Mutating a nanobody against a FabA-like domain protein

The target is a FabA-like domain protein from Desulfovibrio: MMPPLEAVLRFPGHASLLADHFPGAPRVPGSCLLEAMRRAVEEAFPSRRVCAVRRARFRHFVLPDSDLLCRMEPGDRGDALPSEVRCRLLHGDACLAEAVFSLE

The starting nanobody, numbered sequentially along its chain: DVQLVESGGGLVQPGGSLRLSCAASGFTSSIKAMGWFRQAPGKEREFIGAITFSSGIIFYAVSEKGRFTISRDNSKNTLYLQMNSLRPEDTAVYYCAAGNKNRVSPSAYNYWGQGTLVTVSS

Predicted structure:
């Protein structure tokens, strides 16, 4: 059984702001959050690949240049490698986004 | 020849802090990750965290609840483990590891240091 893992993620301001074009009120697009969580899952479980996003929810705007935690909770399958991983993007105690990924 | 040398271990009182270092040399391009593990007496080797070189993403086992921080000085090929709010349960030999895969399993790491002892005692 694999324990829960956390990956430290950071979104640089210049990368997110170019996509948004709102000076003075930058935010990280939800697609960028999802891609970062997907990459972290694939790096944590490199013999698997994400084949689907089963669920995604974006609860709060994410500001750039903050350190965020991507908490990865693998499904309880009894095998060494999971087939699903639940991710929550955290800042302190707040959950800013979540997704469930299917792995193959 | 790949060498990993841990340092910074010692005796510390509960609530104290220590910074461990892992000096690495002889890396080939096949080495993709470095990490920290520990082994308490009578227990299995436990994953603490690791960094992947290509992405720079740092992974942690959740059990430490943010007390431990990993960092890397790329110019010196040195991995650090900052340990804060130490407790007697943190007493263990701390190992640096390197491998061609970024995984939480000890079997994913090809090279190991000799370990540095950390003792947390009241």
């Amino acid at each position: 059984m694999m324990p829960p893992l956390e990956a430290v993620l950071r979104f640089p301001g210049h990368a997110s702001l170019l996509a948004d074009h709102f000076p003075g009120a930058p935010r990280v697009p939800g697609s960028c959050l999802l891609e970062a969580m997907r990459r972290a899952v694939e790096e944590a479980f490199p013999s698997r690949r994400v084949c689907a996003v089963r669920r995604a929810r974006f609860r709060h705007f994410v500001l750039p240049d903050s350190d965020l935690l991507c908490r990865m909770e693998p499904g309880d399958r009894g095998d060494a490698l999971p087939s699903e991983v639940r991710c929550r993007l955290l800042h302190g105690d707040a959950c800013l986004a979540e997704a469930v990924f299917s792995l193959e | 020849d790949v060498q990993l040398v841990e340092s910074g271990g010692g005796l510390v009182q509960p609530g104290g802090s220590l910074r461990l270092s892992c000096a690495a040399s002889g890396f080939t391009s096949s080495i993709k990750a470095m990490g920290w593990f520990r082994q308490a007496p009578g227990k299995e080797r436990e994953f603490i965290g690791a960094i992947t070189f290509s992405s720079g993403i740092i992974f942690y086992a959740v059990s430490e609840k943010g007390r431990f921080t990993i960092s890397r000085d790329n110019s010196k090929n040195t991995l650090y483990l900052q340990m804060n709010s130490l407790r007697p349960e943190d007493t263990a030999v701390y190992y640096c590891a390197a491998g061609n895969k970024n995984r939480v399993s000890p079997s994913a790491y090809n090279y190991w240091g000799q370990g540095t002892l950390v003792t947390v005692s009241s």

All structures and outcomes here come from a model's prediction of the interface, not from measurement.

1. Problem: In the binder's CDR2, I57 grazes the target, while F59 rests against target A7, A40, E43, A44 and M72. What do I57H and F59R do together? Solution: The pair ranks far lower, with no reliable pose, so the starting sequence remains the working design. Burying a charge in a mostly nonpolar site is a plausible cause, though neither mutation is isolated.

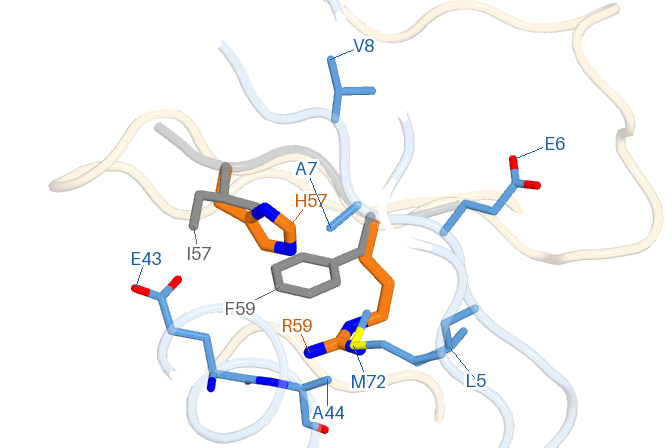
F59R and I57H overlaid on the earlier pose, with old side chains gray, new ones orange and target residues, including A7, E43 and M72, blue. In every panel, a dashed line is a polar contact in that particular model; some don't hold up in repeat predictions, and the text doesn't count them.

2. Problem: N102 in CDR3 brushes target E43, A44 and P46. How does N102D fare? Solution: It is expected to help and joins the working design. D102 lies near the like-charged target E43, which does not explain the gain. The benefit may come from elsewhere: binder V104 gains a backbone hydrogen bond with E43, and binder T52 and I57 settle against target E43 and L9, respectively.

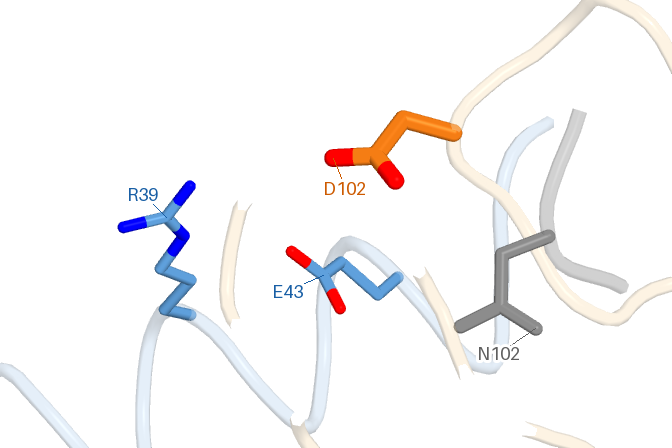
N102D near target R39 and E43, with the old binder overlaid on the new pose.

3. Problem: S105 in CDR3 leans on target P46. What comes of S105N? Solution: The ranking hardly moves, and serine stays. Asparagine touches the same proline, apparently adding nothing.

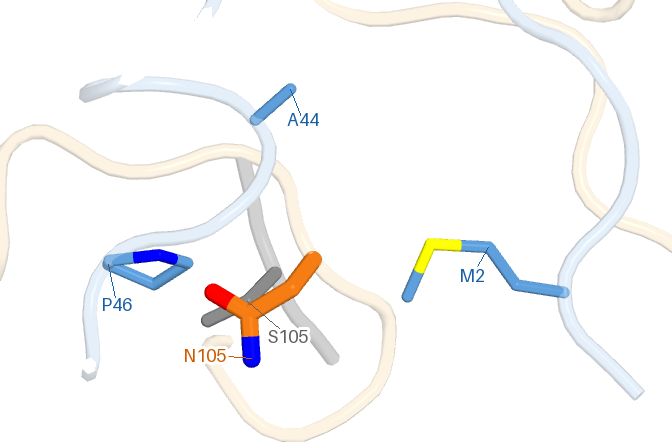
S105N beside target M2, A44 and P46.

4. Problem: V104 in CDR3 shares a backbone hydrogen bond with target E43 and contacts A44. What is the effect of V104E? Solution: It is strongly disfavored by the calculation and is dropped. No dependable pose emerges, perhaps because a carboxylate suits neither the nonpolar alanine nor its acidic neighbor.

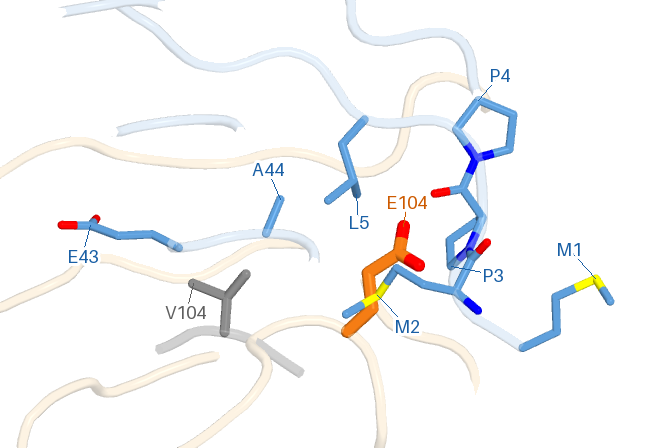
V104E overlaid on the earlier pose, near target L5, E43 and A44.

5. Problem: R103 in CDR3 lies against target P46. What happens with R103F? Solution: It ranks about level and is not kept. The ring touches target E43 and P46, suggesting that arginine's charge is dispensable here.

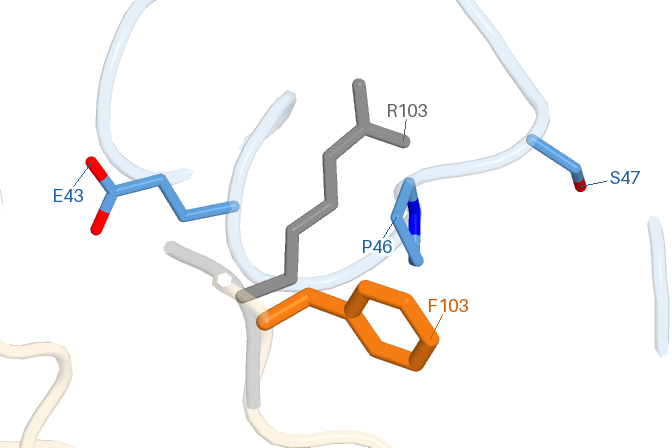
R103F with target E43, P46 and S47.

6. Problem: S54 in CDR2 hydrogen-bonds to target R39, and binder D102 sits near target E43. How do S54Y and D102A fare together? Solution: They are expected to hurt greatly and are discarded. The binder cannot be placed with confidence, so contacts do not reveal which mutation matters.

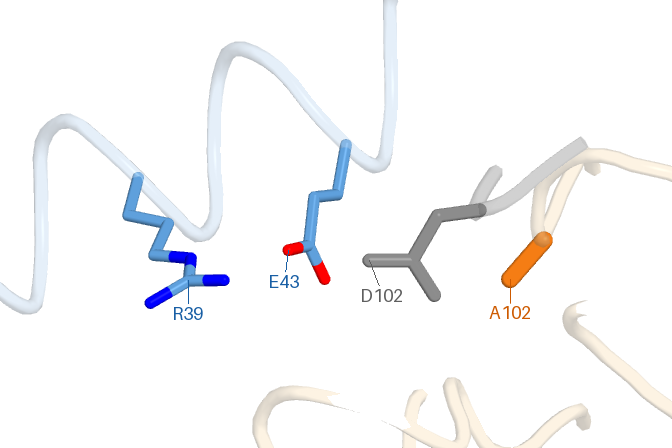
D102A overlaid on the earlier pose, near target R39 and E43.

7. Problem: Binder R103 touches target P46, while V104 meets target A44 and the backbone of E43. What follows from R103K with V104I? Solution: The pair is favored by the calculation, and both are carried forward. K103 hydrogen-bonds to the backbone of target E42 and lies along E43, while I104 retains valine's contacts. The new bond or fuller nonpolar packing could be responsible.

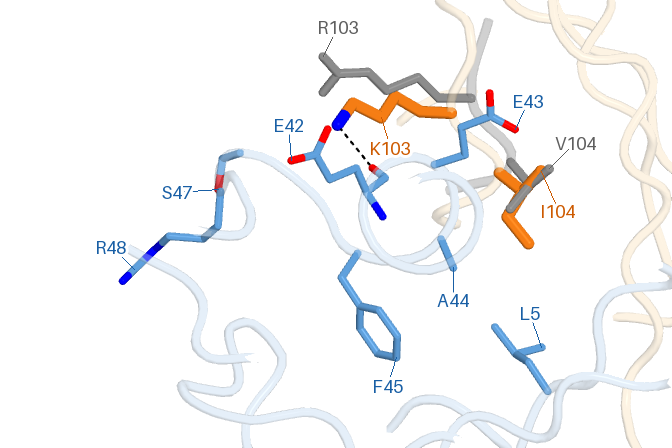
R103K and V104I with target E42, E43, A44 and F45.

8. Problem: Binder K103 and I104 now engage target E42, E43 and A44. What do K103Y and I104H do? Solution: They are computed to be highly unfavorable and are rejected. Y103 only skims target E43, and H104 moves to target M2 and L5. Both hydrogen bonds to the target backbone vanish, as do contacts from binder T52, S54 and I57, suggesting a disturbance that spreads into CDR2.

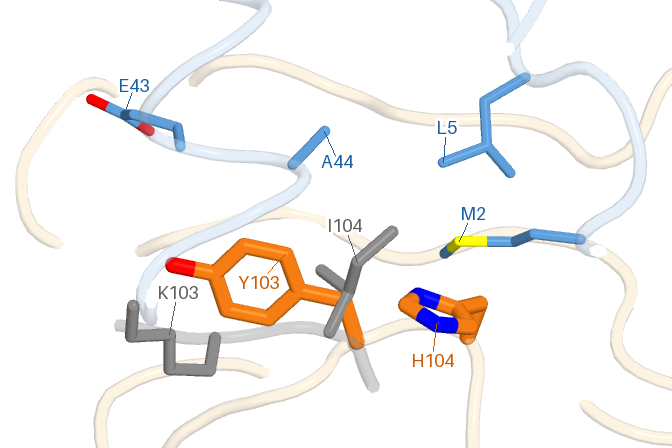
K103Y and I104H near target M2, L5, E43 and A44, with the old binder overlaid on the new pose.

9. Problem: Binder S105 still rests on target P46. Does S105A make a difference? Solution: The calculation is essentially indifferent, and serine remains. Alanine preserves the contact, so the hydroxyl seems unimportant.

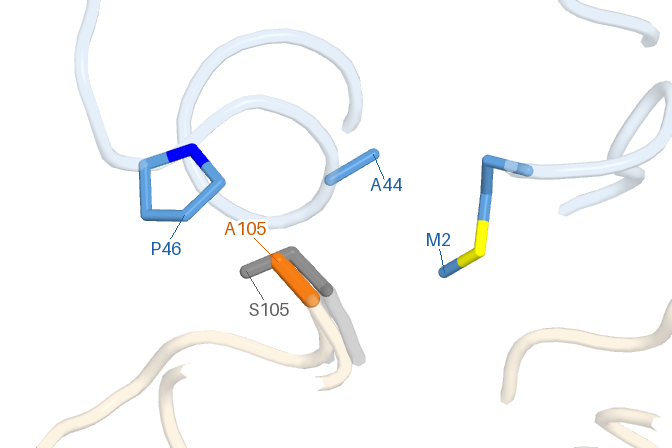
S105A beside target M2, A44 and P46.

10. Problem: T52 in CDR2 touches target E43 and hydrogen-bonds to it. Where does T52V rank? Solution: It ranks higher and enters the working design. Valine keeps the contact without the bond, and binder K103 gains a hydrogen bond to the backbone of target F45. A similarly shaped but nonpolar side chain may let the loops seat better.

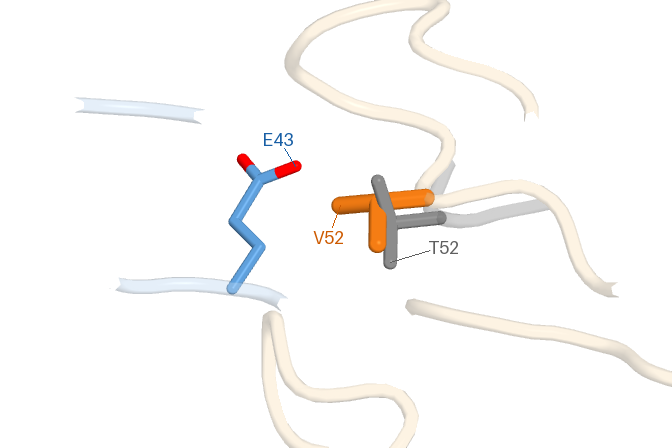
T52V next to target E43.

11. Problem: S55 in CDR2 contacts target R39 and hydrogen-bonds to E43. What does S55E bring? Solution: It is expected to hurt badly and is set aside. E55 forms a salt bridge with target R39, and binder P106 reaches target M2. However, the bond to E43 is gone, binder I57 leaves target A40, and binder K103 loses its bond to target F45. Replacing a hydrogen-bond donor with an acid near E43 probably outweighs the salt bridge.

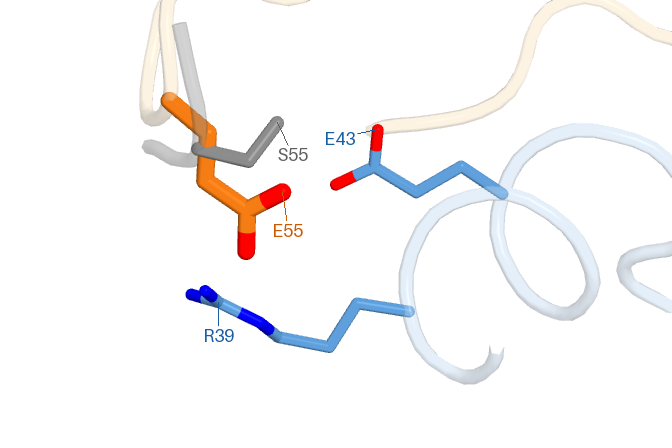
S55E with target R39 and E43.

12. Problem: Binder S54 hydrogen-bonds to target R39. What does S54Y do alone? Solution: It is computed to be roughly neutral and is not adopted. Tyrosine finds no lasting contact, so the bond appears expendable. This points to D102A or the combination in trial 6, although the working design has since changed.

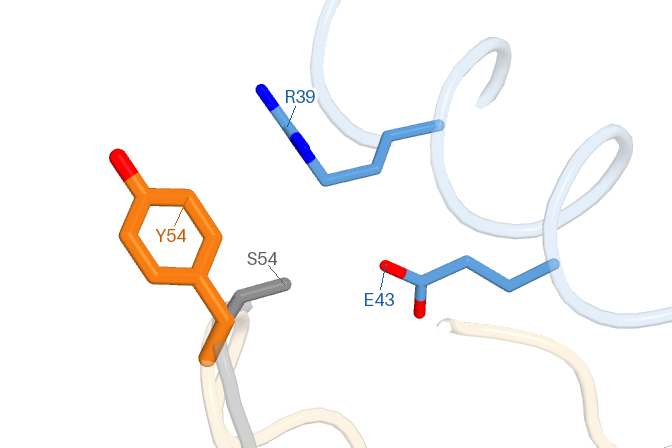
S54Y near target R39 and E43.

13. Problem: Binder D102 now makes only glancing contact with target E43. What about D102E? Solution: The rank is much the same, so aspartate stays. The longer acid comes near E43 without evident cost, suggesting that either acid fits.

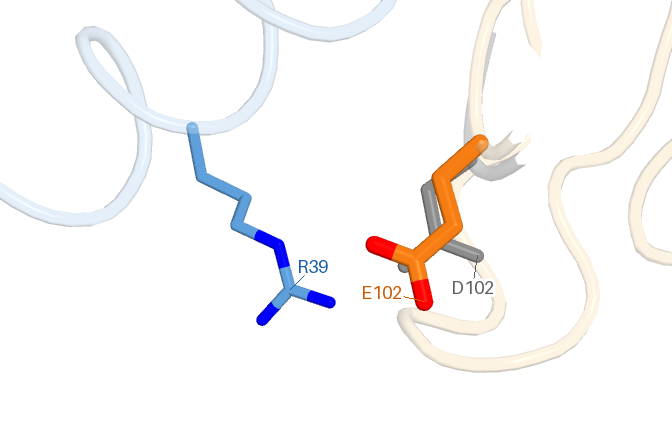
D102E with target R39.

14. Problem: Binder S54 retains its bond to target R39. How does S54V compare? Solution: It is expected neither to help nor to hurt, and is left out. Valine has no persistent target partner, again implying that this position contributes little.

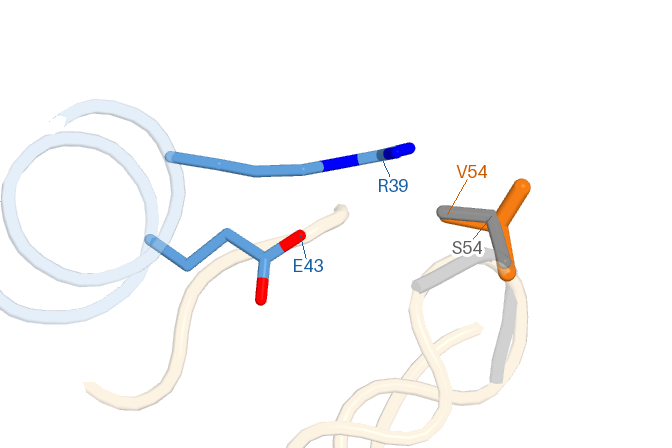
S54V near target R39 and E43.

15. Problem: Binder F59 nestles among target A7, A40, E43, A44 and M72. What results from F59L? Solution: The variant ranks far lower, without a trustworthy pose, and phenylalanine stays. Leucine is also nonpolar, so the site probably needs the ring's size or flat shape.

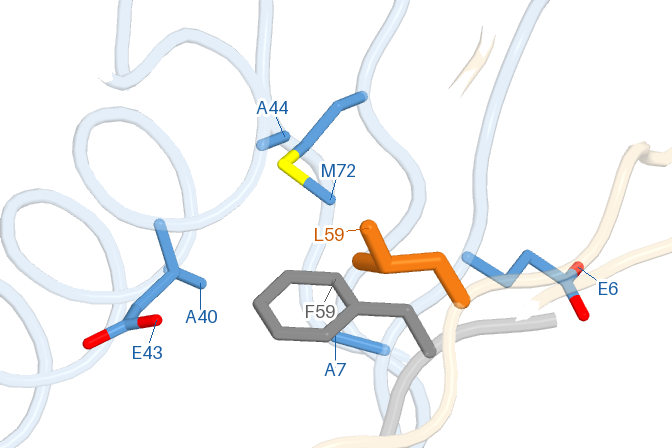
F59L among target A7, A40, E43, A44 and M72.

16. Problem: Binder K103 bonds to the backbones of target E42 and F45 and lies along E43. What does K103Y do alone? Solution: It is disfavored by the calculation, and lysine is retained. Tyrosine touches target E43 and P46 but makes neither bond, and binder S54 loses its bond to target R39. Since S54 tolerates replacement, the missing lysine bonds are the likelier cause.

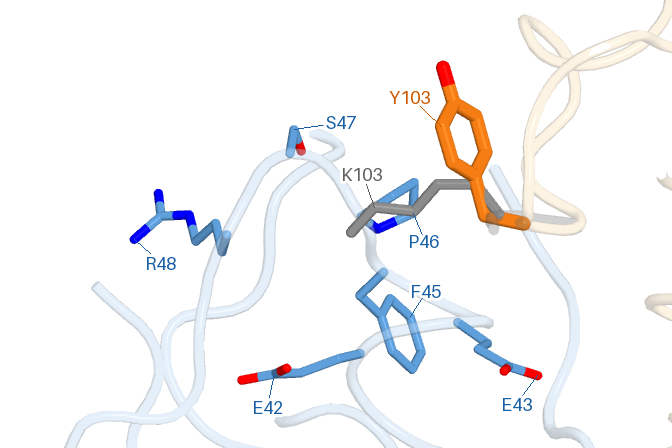
K103Y with target E42, E43, F45 and P46.

17. Problem: Binder F59 sits between the target's helix, at A40, E43 and A44, and its strand residues A7 and M72. How does F59E fare? Solution: It is computed to be very unfavorable and is dropped. There is no credible pose, plausibly because the mutation removes the ring and buries an acid beside E43.

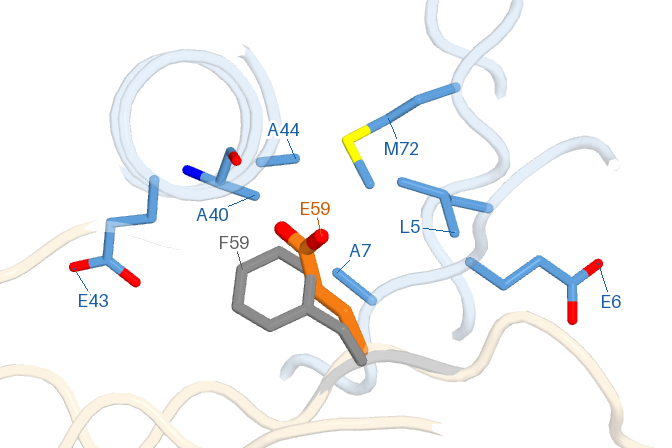
F59E overlaid on the earlier pose, among target A7, A40, E43 and M72.

18. Problem: Binder S54 bonds to target R39, and F59 fills the site around target A40 and M72. What happens when S54I accompanies F59L? Solution: The pair ranks much lower, yields no reliable pose and is not kept. F59L is probably responsible, since it does the same alone, whereas single mutations at position 54 are neutral.

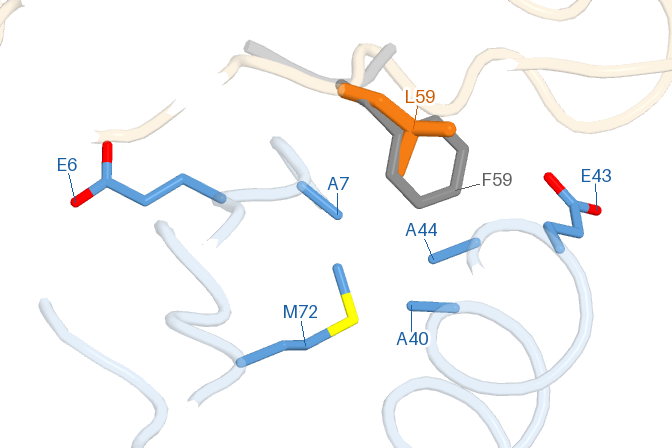
F59L with target A7, A40, E43, A44 and M72.

The best design carries T52V, N102D, R103K and V104I, and ranks far above the start with a confidently predicted interface: DVQLVESGGGLVQPGGSLRLSCAASGFTSSIKAMGWFRQAPGKEREFIGAIVFSSGIIFYAVSEKGRFTISRDNSKNTLYLQMNSLRPEDTAVYYCAAGNKDKISPSAYNYWGQGTLVTVSS

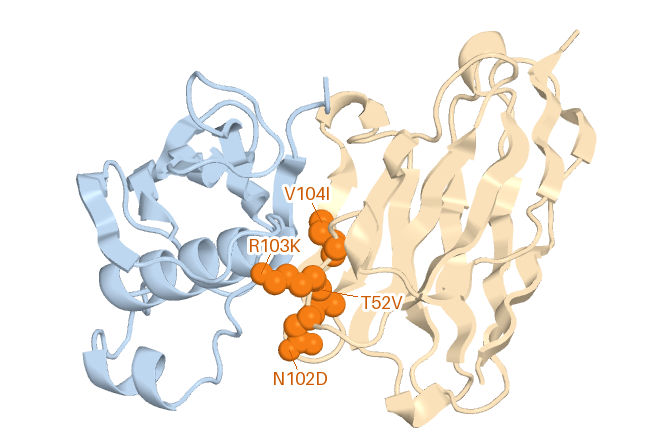
The final complex, with the target pale blue, the binder pale orange and side chains that differ from the start as orange spheres.

The predictions favor a binder that grips both a strand and a helix of this target. Binder I58, Y60 and V62 pair backbone to backbone with target V8, E6 and P4, while binder F47 covers target L5, though no trial tests these positions. Between strand and helix, binder position 59 is best as phenylalanine, with leucine and glutamate strongly disfavored.

Around target E43, the calculation prefers nonpolar V52 and the small hydrogen-bond donor S55 in the binder. At the helix end, it favors lysine at binder position 103 to reach the target backbone, and a branched nonpolar residue at 104 against target A44. Either acid serves at binder position 102, for reasons the direct contacts leave unclear, and 54 and 105 tolerate the single mutations tried. The predictions argue against glutamate at 55 or 104, even where a salt bridge forms, and against trading K103 for tyrosine.